# A three-helix minibinder on a bacterial cyclic nucleotide-binding domain

The target is a cyclic nucleotide-binding domain-containing protein from Alphaproteobacteria, and the sequence shown may be one domain of it. Domains of this family typically sense small messengers such as cAMP. Every structure and every outcome below was computed by a predictive model; nothing was measured in the laboratory.

Target sequence: MPRESYVKRPLRITAGALLTRRGAESFFGYVVLEGTLGAFIDAEGDKPLIHDGEQVCFKRGALIGDTAIITDKPFIVTTRALVDTTVIEIDAREIRRHIRGMPPILKGMLRVQAERVHQLVNDALHTHRSEVGVSEALLFSAVIGEAWIDEKLR

The binder was a 65-residue minibinder made of three helices.

Starting binder sequence: DDEDEEEIERRVMLNLLAKIFYELRDMRGHPEYDKVMDKFLDTVYEILPEAAEIFLEWKEELFDQ

Backbone model:
């Protein structure tokens, strides 16, 4: 199969619609171009994923789906557009290609981090709690501080 | 267009590396923290120098208070 391009088309999601669903196969990752997606711990998108009393959200610049792609597992959270949102859909094989090119120490650190996030979200679901631990929630939201990161990348 | 695609790819890489950076921040106080963080930053510099510069600024602003 020829590999022409893996960074693909803008995808528009109407407010209230789901982008990723917990348990679905992780064929794609997404980078947010505009708008906001809220993270939910349940497959139906009814139980917000909470950190420090606030819902974990993905905003301009955030990468969605990476934990599932790194671990080669289904999506671990559901995301729902809180406002009309545009993302770029990226083939998971392209994201994996970037990871394969990393030095082994970075690949190892990524896997450890992703497995911890996966475990924390699953533990929260099992205990019927929406609140996640500070450090792991910060790893989710590190890329959600989009204005700060976006400013540095412009 | 092509510049937008390059920016998206760079953002993907930055996002992935940032997750490691924040994981390492939780090691502050560990005897090996400085060595591991320095190795991480040197390694990032080899593959995405812009990211290493950002993380160094973040480290100085957020960690080294």
């Amino acid at each position: 199969m020829p590999r022409e391009s893996y960074v693909k088309r803008p995808l528009r999601i109407t407010a209230g619609a789901l982008l990723t669903r917990r348990g679905a196969e992780s064929f794609f990752g997404y980078v947010v171009l505009e708008g906001t997606l809220g993270a939910f711990i349940d497959a139906e998108g009814d139980k917000p994923l909470i950190h420090d009393g606030e819902q974990v959200c993905f905003k301009r610049g955030a990468l969605i789906g990476d934990t599932a792609i790194i671990t080669d597992k289904p999506f671990i959270v559901t995301t729902r557009a809180l406002v009309d949102t545009t993302v770029i859909e990226i083939d998971a094989r392209e994201i994996r290609r970037h990871i394969r090119g990393m030095p082994p120490i970075l690949k190892g650190m990524l896997r450890v981090q992703a497995e911890r996030v996966h475990q924390l979200v699953n533990d929260a679901l099992h205990t019927h709690r929406s609140e996640v631990g500070v450090s792991e929630a910060l790893l989710f939201s590190a890329v959600i501080g989009e204005a700060w990161i976006d400013e540095k990348l412009r | 267009d092509d510049e937008d695609e390059e920016e998206i790819e760079r953002r993907v890489m930055l996002n992935l590396l940032a997750k490691i950076f924040y994981e390492l921040r939780d090691m502050r106080g560990h005897p090996e923290y400085d060595k591991v963080m320095d190795k991480f930053l040197d390694t990032v510099y080899e593959i995405l120098p812009e990211a290493a510069e950002i993380f160094l600024e973040w480290k100085e602003e957020l960690f080294d208070q």

The site on the target is largely greasy, with charges around it. Strands contribute L63, I88 and I90; helices contribute I99, L106, M109, L110, F140, I144 and W148; a loop adds M102 and P103. The charged residues include K8, D66, E94, R116, E136, E151 and K152. Helix 1 of the starting binder made most of the contacts, helix 2 sat near the target's P103 and L106, and helix 3 reached the target's W148 and K152.

Each step below was compared with the working design, meaning the best version so far.

## Step 1: positions 13, 19 and 20

The edits were M to L at position 13, K to T at position 19 and I to V at position 20, all in helix 1. M13 had packed on the target's H98 and M102. K19 had formed a salt bridge with D66 and lain against Q113, while I20 had filled a patch made by L106, M109 and L110.

Predicted binding was much reduced, and the working design stayed as it was. L13 kept H98 but lost M102, T19 made only faint contact with L110 and Q113, and V20 no longer reached L106. The likely reason is lost reach, since T cannot carry K's positive charge to D66 and V is smaller than I, but the three edits cannot be separated.

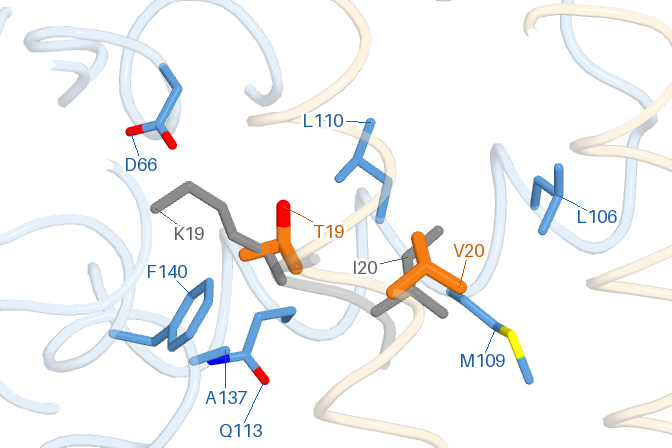
K to T at position 19 and I to V at position 20, with old side chains in gray, new ones in orange and target residues including D66, L106, M109, L110 and Q113 in blue. In every panel, a dashed line is a polar contact in that particular model; the discussion ignores those that don't recur across predictions.

## Step 2: positions 8, 20 and 47

Here I became G at position 8, V at position 20 and V at position 47. I8, in helix 1, had packed on the target's I88 and I90. I20 had its patch of L106, M109 and L110, and I47, in helix 2, rested on P103.

The result was a large drop in predicted affinity, and none of the edits was kept. G8 left only a slight touch on V31 and I90, V20 again lost L106, and V47 still met P103. G has no side chain to cover a greasy strand surface, which probably hurt, though the edit at position 20 was present too.

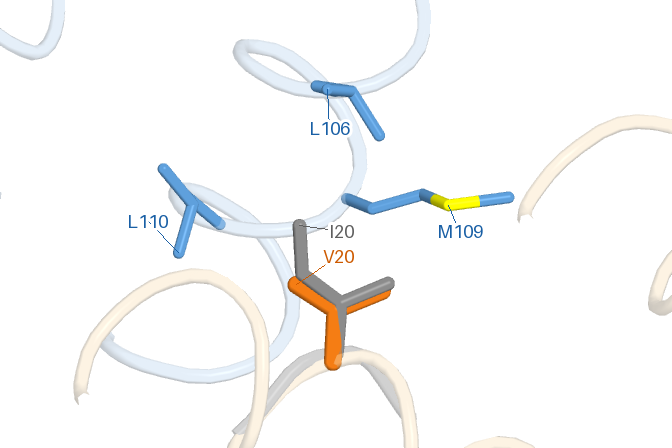
I to V at position 20, beside the target's L106, M109 and L110.

## Step 3: positions 19 and 54

The edits were K to L at position 19 and I to M at position 54. K19 had its salt bridge with the target's D66; I54, in helix 3, had packed on K152.

Predicted binding was essentially unchanged, so the working design was retained. The binder settled in a somewhat different pose. L19 packed on D66 and L110, and M54 made slight contact with W148. L16 gave up L63 and L110 but gained I70. L19's greasy contact with L110 may have offset the lost salt bridge.

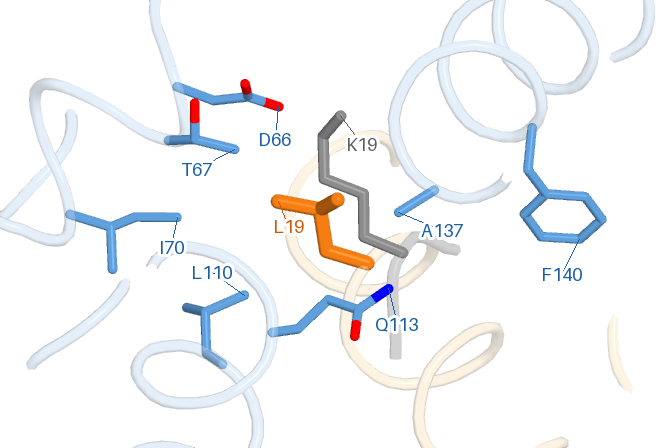
K to L at position 19, with nearby target residues including D66, I70, L110 and Q113.

## Step 4: positions 22, 57 and 58

Y became K at position 22 in helix 1, E became R at position 57 and W became Q at position 58, the last two in helix 3. Y22 had only grazed the target's W148. E57 had held a salt bridge with K152, and W58 had packed on W148 and I149.

Predicted affinity barely moved, and the edits were not carried forward. K22 now lay against F140, R57 paired with E151 instead of K152, and Q58 kept W148 but lost I149. The target offers both charges here, so reversing the binder's charge at position 57 plausibly exchanged one salt bridge for another.

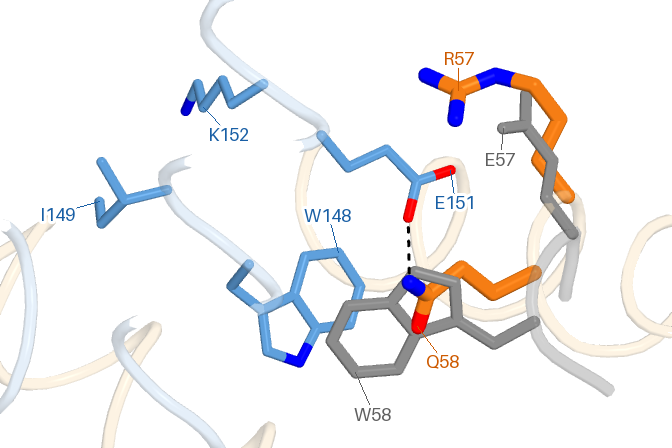
W to Q at position 58 and E to R at position 57, near the target's W148, I149, E151 and K152.

## Step 5: positions 11 and 16

Two helix 1 edits came together: R to W at position 11 and L to T at position 16. R11 had formed a salt bridge with the target's D150. L16 had sat among L63, I99, M102 and L110.

Predicted binding was reduced, and the working design did not change. W11 made broad new contacts with V31, L33, G61, W148 and I149, whereas T16 kept only L110. The smaller, more polar T probably left the greasy surroundings poorly filled, though the loss of R11 could also have contributed.

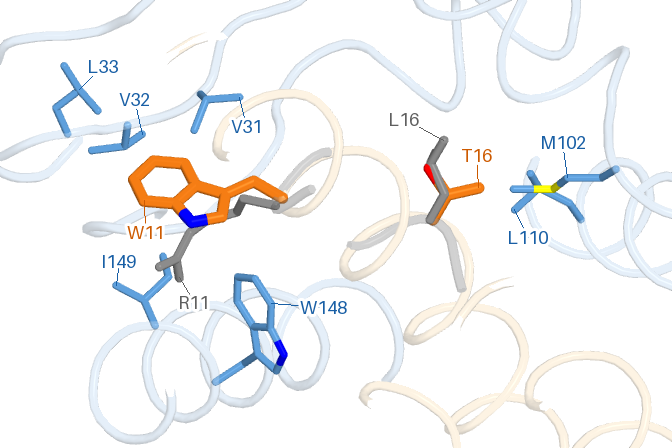
R to W at position 11 and L to T at position 16, among target residues including V31, L33, L110, W148 and I149.

## Step 6: positions 7, 8 and 20

The edits, all in helix 1, were E to D at position 7, I to Y at position 8 and I to D at position 20. E7 had lightly touched the target's L153, I8 had packed on I88 and I90, and I20 had covered L106, M109 and L110.

Predicted binding was far weaker, and the working design stood. The model could not place this variant reliably, so its new contacts cannot be read. A charged D facing three greasy target residues is a likely contributor, but the run did not test it alone.

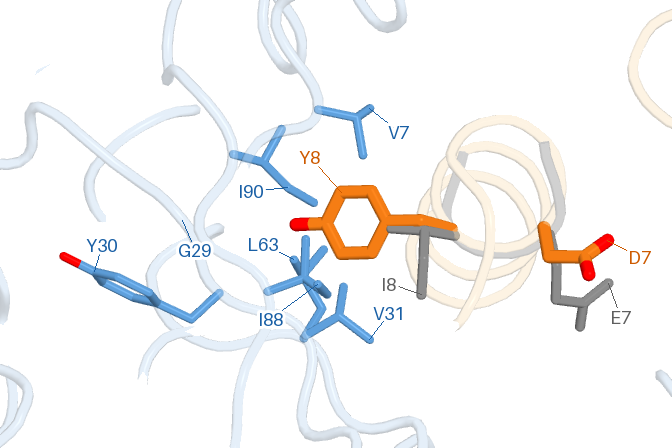
I to Y at position 8 and E to D at position 7, laid onto the earlier design's pose near the target's V31, L63, I88 and I90.

## Step 7: position 26

A single edit, D to N, was made at position 26 near the end of helix 1. D26 had no steady contact with the target.

Predicted binding was about the same, and D26 remained in the working design. N26 only brushed the target's R116, while the binder's E23 now packed on Q113. With so little contact before or after, removing the charge probably had little to act on.

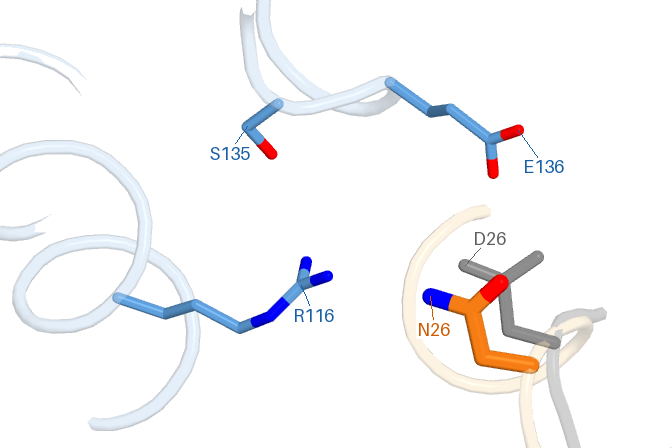
D to N at position 26, near the target's R116, S135 and E136.

## Step 8: positions 15, 16 and 57

N became Y at position 15, L became Y at position 16 and E became S at position 57. The side chain of N15 had hydrogen-bonded to the target's backbone at G61 and L63. L16 had packed on L63, I99, M102 and L110, and E57 had paired with K152.

Predicted affinity decreased sharply, and nothing was carried forward. No dependable placement emerged, so the contacts of the new residues are unknown. Two bulky Y side chains may have been too large for positions previously filled by N and L.

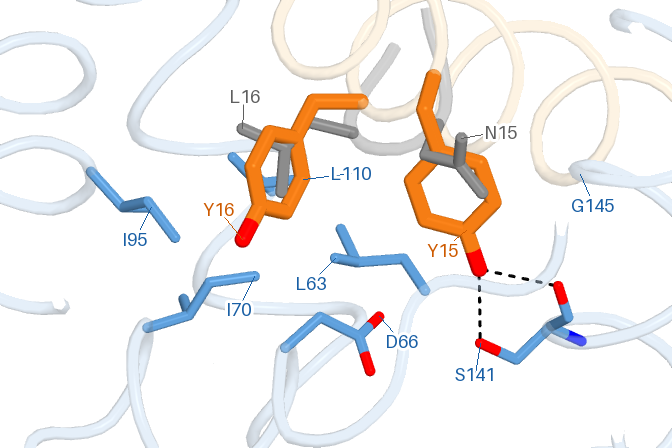
L to Y at position 16 and N to Y at position 15, with target residues including L63, I70, I95, L110 and S141.

## Step 9: position 9

The edit was E to D at position 9 in helix 1. E9 had sat close to the target's E94, two like charges facing each other.

Predicted binding was improved, and D9 entered the working design. D9 remained near E94, but it gained a salt bridge with the target's K8 and both packing and a hydrogen bond with H98. Elsewhere, E23 packed on Q113 and K39 on I105. Because this edit was alone, the gain belongs to it; the new pairing with K8 is the likeliest reason.

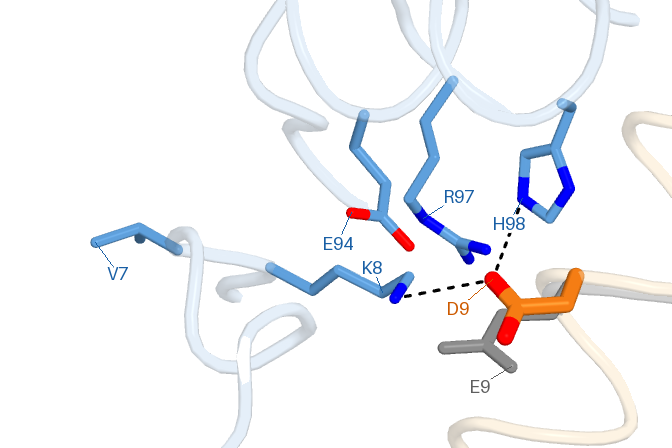
E to D at position 9, near the target's K8, E94, R97 and H98.

## Step 10: positions 8 and 19

The edits were I to Y at position 8 and K to A at position 19. In the working design, I8 packed on the target's K8, I88 and I90, and K19 held its salt bridge with D66 while packing on Q113.

Predicted binding was much weaker, so both original residues stayed. The model gave no trustworthy pose to inspect. A19 could not have kept the charge pairing with D66, and Y8 was larger and more polar than I; either change may have contributed.

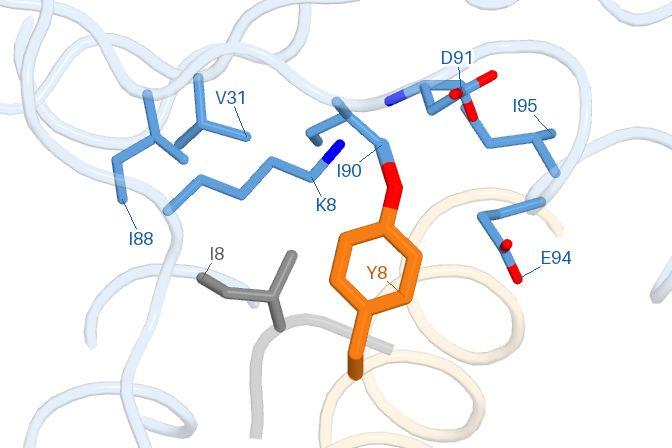
I to Y at position 8, near target residues including K8, V31, I88 and I90.

## Step 11: position 22

This time Y to K at position 22 was the only edit. In the working design, Y22 packed on the target's F140 and I144.

Predicted affinity was unchanged, and Y22 was kept. The pose shifted, leaving K22 against G145. The binder's N15 lost its hydrogen bond to the backbone of L63, while L14 gained L153 and A18 exchanged I144 for I149. These mixed gains and losses may have balanced out.

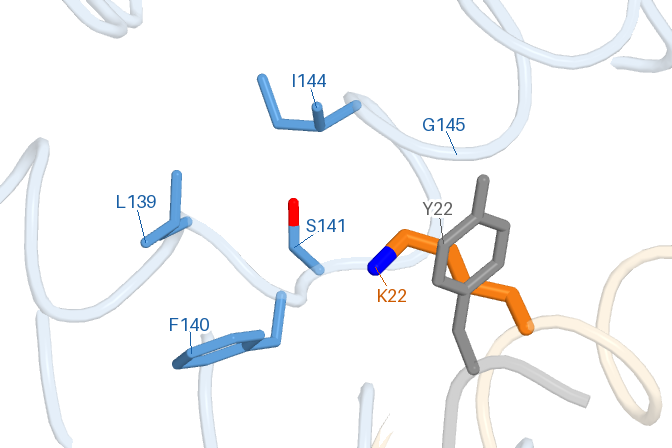
Y to K at position 22, near the target's F140, S141, I144 and G145.

## Step 12: positions 5 and 47

E became D at position 5 in helix 1, and I became L at position 47 in helix 2. E5 had only grazed the target's K8, and I47 had rested on P103.

Predicted binding was stronger, and both edits joined the working design. D5 still only grazed K8, and L47 lightly touched G101 and M102. Around them, R11 gained V31, I20 gained M102 and K39 gained P103, but D9 lost its hydrogen bond to H98. The contacts do not clearly explain the improvement, and the edits were not tested separately.

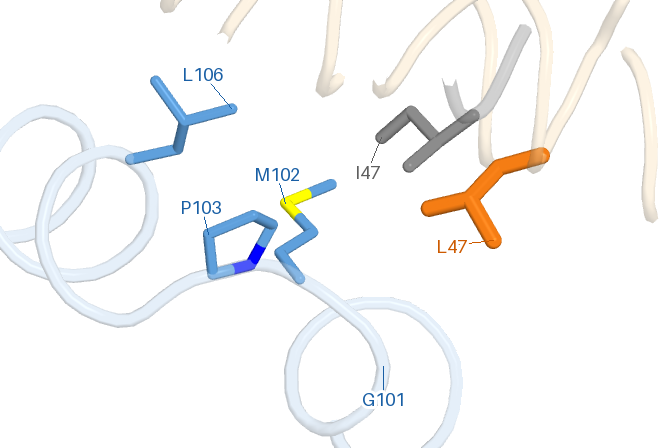
I to L at position 47, near the target's G101, M102, P103 and L106.

## Step 13: positions 22, 39 and 58

The edits were Y to K at position 22, K to I at position 39 in helix 2 and W to Q at position 58. Y22 packed on the target's I144, K39 on P103, and W58 on I144 and W148.

There was no real change in predicted binding, and the working design was left alone. K22 lightly touched A137 and S141. I39 packed on P103, I105 and L106, while Q58 lost I144. Greasy I39 suited its greasy neighbors, and that gain may have been offset by the smaller contact at position 58.

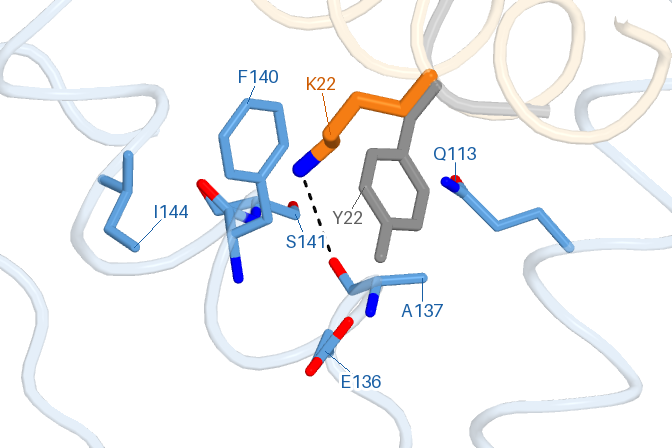
Y to K at position 22, near target residues including E136, A137, F140, S141 and I144.

## Step 14: positions 22, 39 and 46

Y to K at position 22 and K to I at position 39 appeared again, now with E to R at position 46 in helix 2. Y22 and K39 had the same contacts as before, on the target's I144 and P103 respectively, and E46 had no steady contact.

Predicted affinity increased, and all three edits were carried forward. K22 formed a salt bridge with E136 and packed on A137 and F140. I39 again covered P103, I105 and L106, while R46 barely reached P103. R11's side chain also hydrogen-bonded to the backbone of G145. The opposite charges of K22 and E136 offer a plausible reason, but the gain belongs to the set.

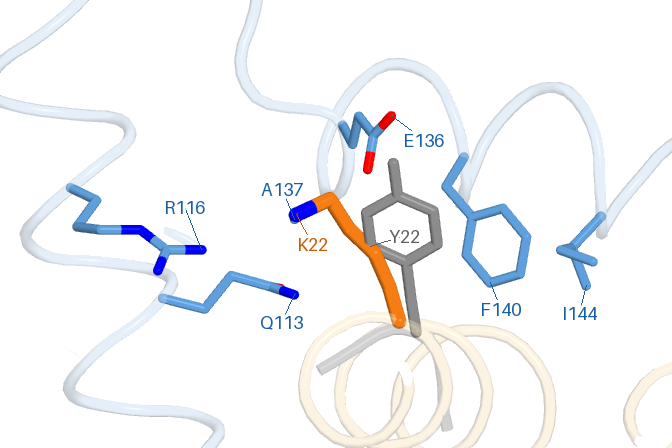
Y to K at position 22, near target residues including R116, E136, A137 and F140.

## Step 15: positions 5, 12 and 24

Three helix 1 edits were combined: D to Y at position 5, V to E at position 12 and L to M at position 24. D5 now formed a salt bridge with the target's K8, V12 packed on L63 and H98, and L24 packed on M109.

Predicted binding fell by a large margin, and the working design was unaltered. Again, the computed placement was too uncertain to give contacts. Y5 removed the charge that paired with K8, and E12 put a charge where V had met L63; the combined test cannot say which mattered more.

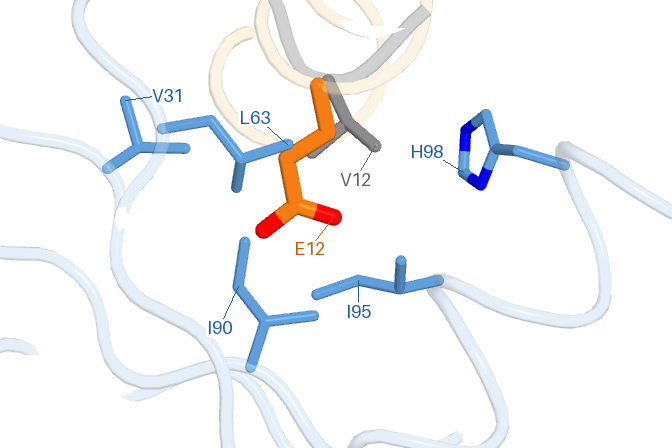
V to E at position 12, laid onto the earlier design's pose near the target's V31, L63, I90, I95 and H98.

## Step 16: position 54

The single edit was I to F at position 54 in helix 3. I54 had packed on the target's W148.

Predicted binding held level, and I54 stayed. F54 kept W148 and added I144, as a larger greasy side chain might. Meanwhile, R11 lost its contact with G61 and its hydrogen bond to G145's backbone, and K19's backbone lost its hydrogen bond to Q113. Those losses may have cancelled the added packing.

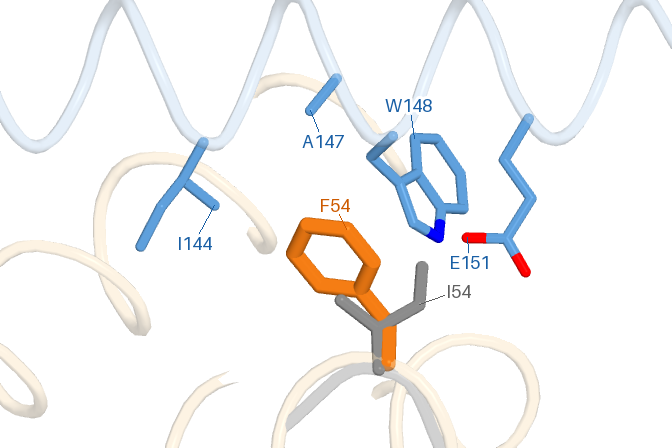
I to F at position 54, near the target's I144, A147, W148 and E151.

## The best design and what this target wants

The best design was the one set at step 14. It differs from the start by D5, D9, K22, I39, R46 and L47. Its predicted binding was far stronger than the starting design's, and the model placed its interface with confidence.

Best binder sequence: DDEDDEEIDRRVMLNLLAKIFKELRDMRGHPEYDKVMDIFLDTVYRLLPEAAEIFLEWKEELFDQ

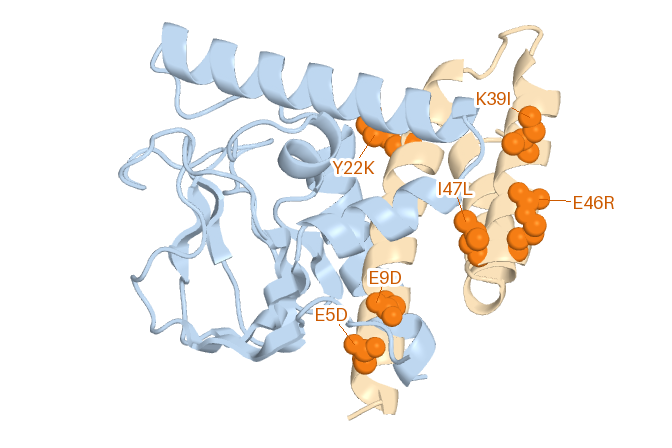
The whole complex, with the target in pale blue, the binder in pale orange and the side chains that differ from the start shown as orange spheres.

The predictions favor a helix 1 with a greasy face and well-placed charges. I8 covers the target's V31, I88 and I90; V12 and L16 meet L63; I20 fills the patch of M102, L106, M109 and L110. Medium-sized greasy side chains look best there. G or Y at position 8, T or Y at 16, V or D at 20 and E at 12 all appeared in weaker variants, though always alongside other edits. N15, whose side chain hydrogen-bonds to the backbone of G61 and L63, also looks worth keeping, with the same caution.

Charge placement matters around this face. D at position 9 is the clearest lesson, because it improved predicted binding alone and pairs with the target's K8. D5 pairs with K8 too, but its benefit was never separated from that of L47. K19 can pair with D66, yet L was tolerated there, while T and A appeared only in much weaker combinations. K22 was neutral alone and helped only as part of a set, in which it paired with E136.

In helix 2, a greasy I39 fits against P103, I105 and L106, though it came with a gain in one set and no change in another. Helix 3 seems more forgiving: M or F at position 54, and Q at 58, left predicted binding about level. What the predictions most advise against is putting charge, excess bulk or too small a side chain on the greasy face of helix 1.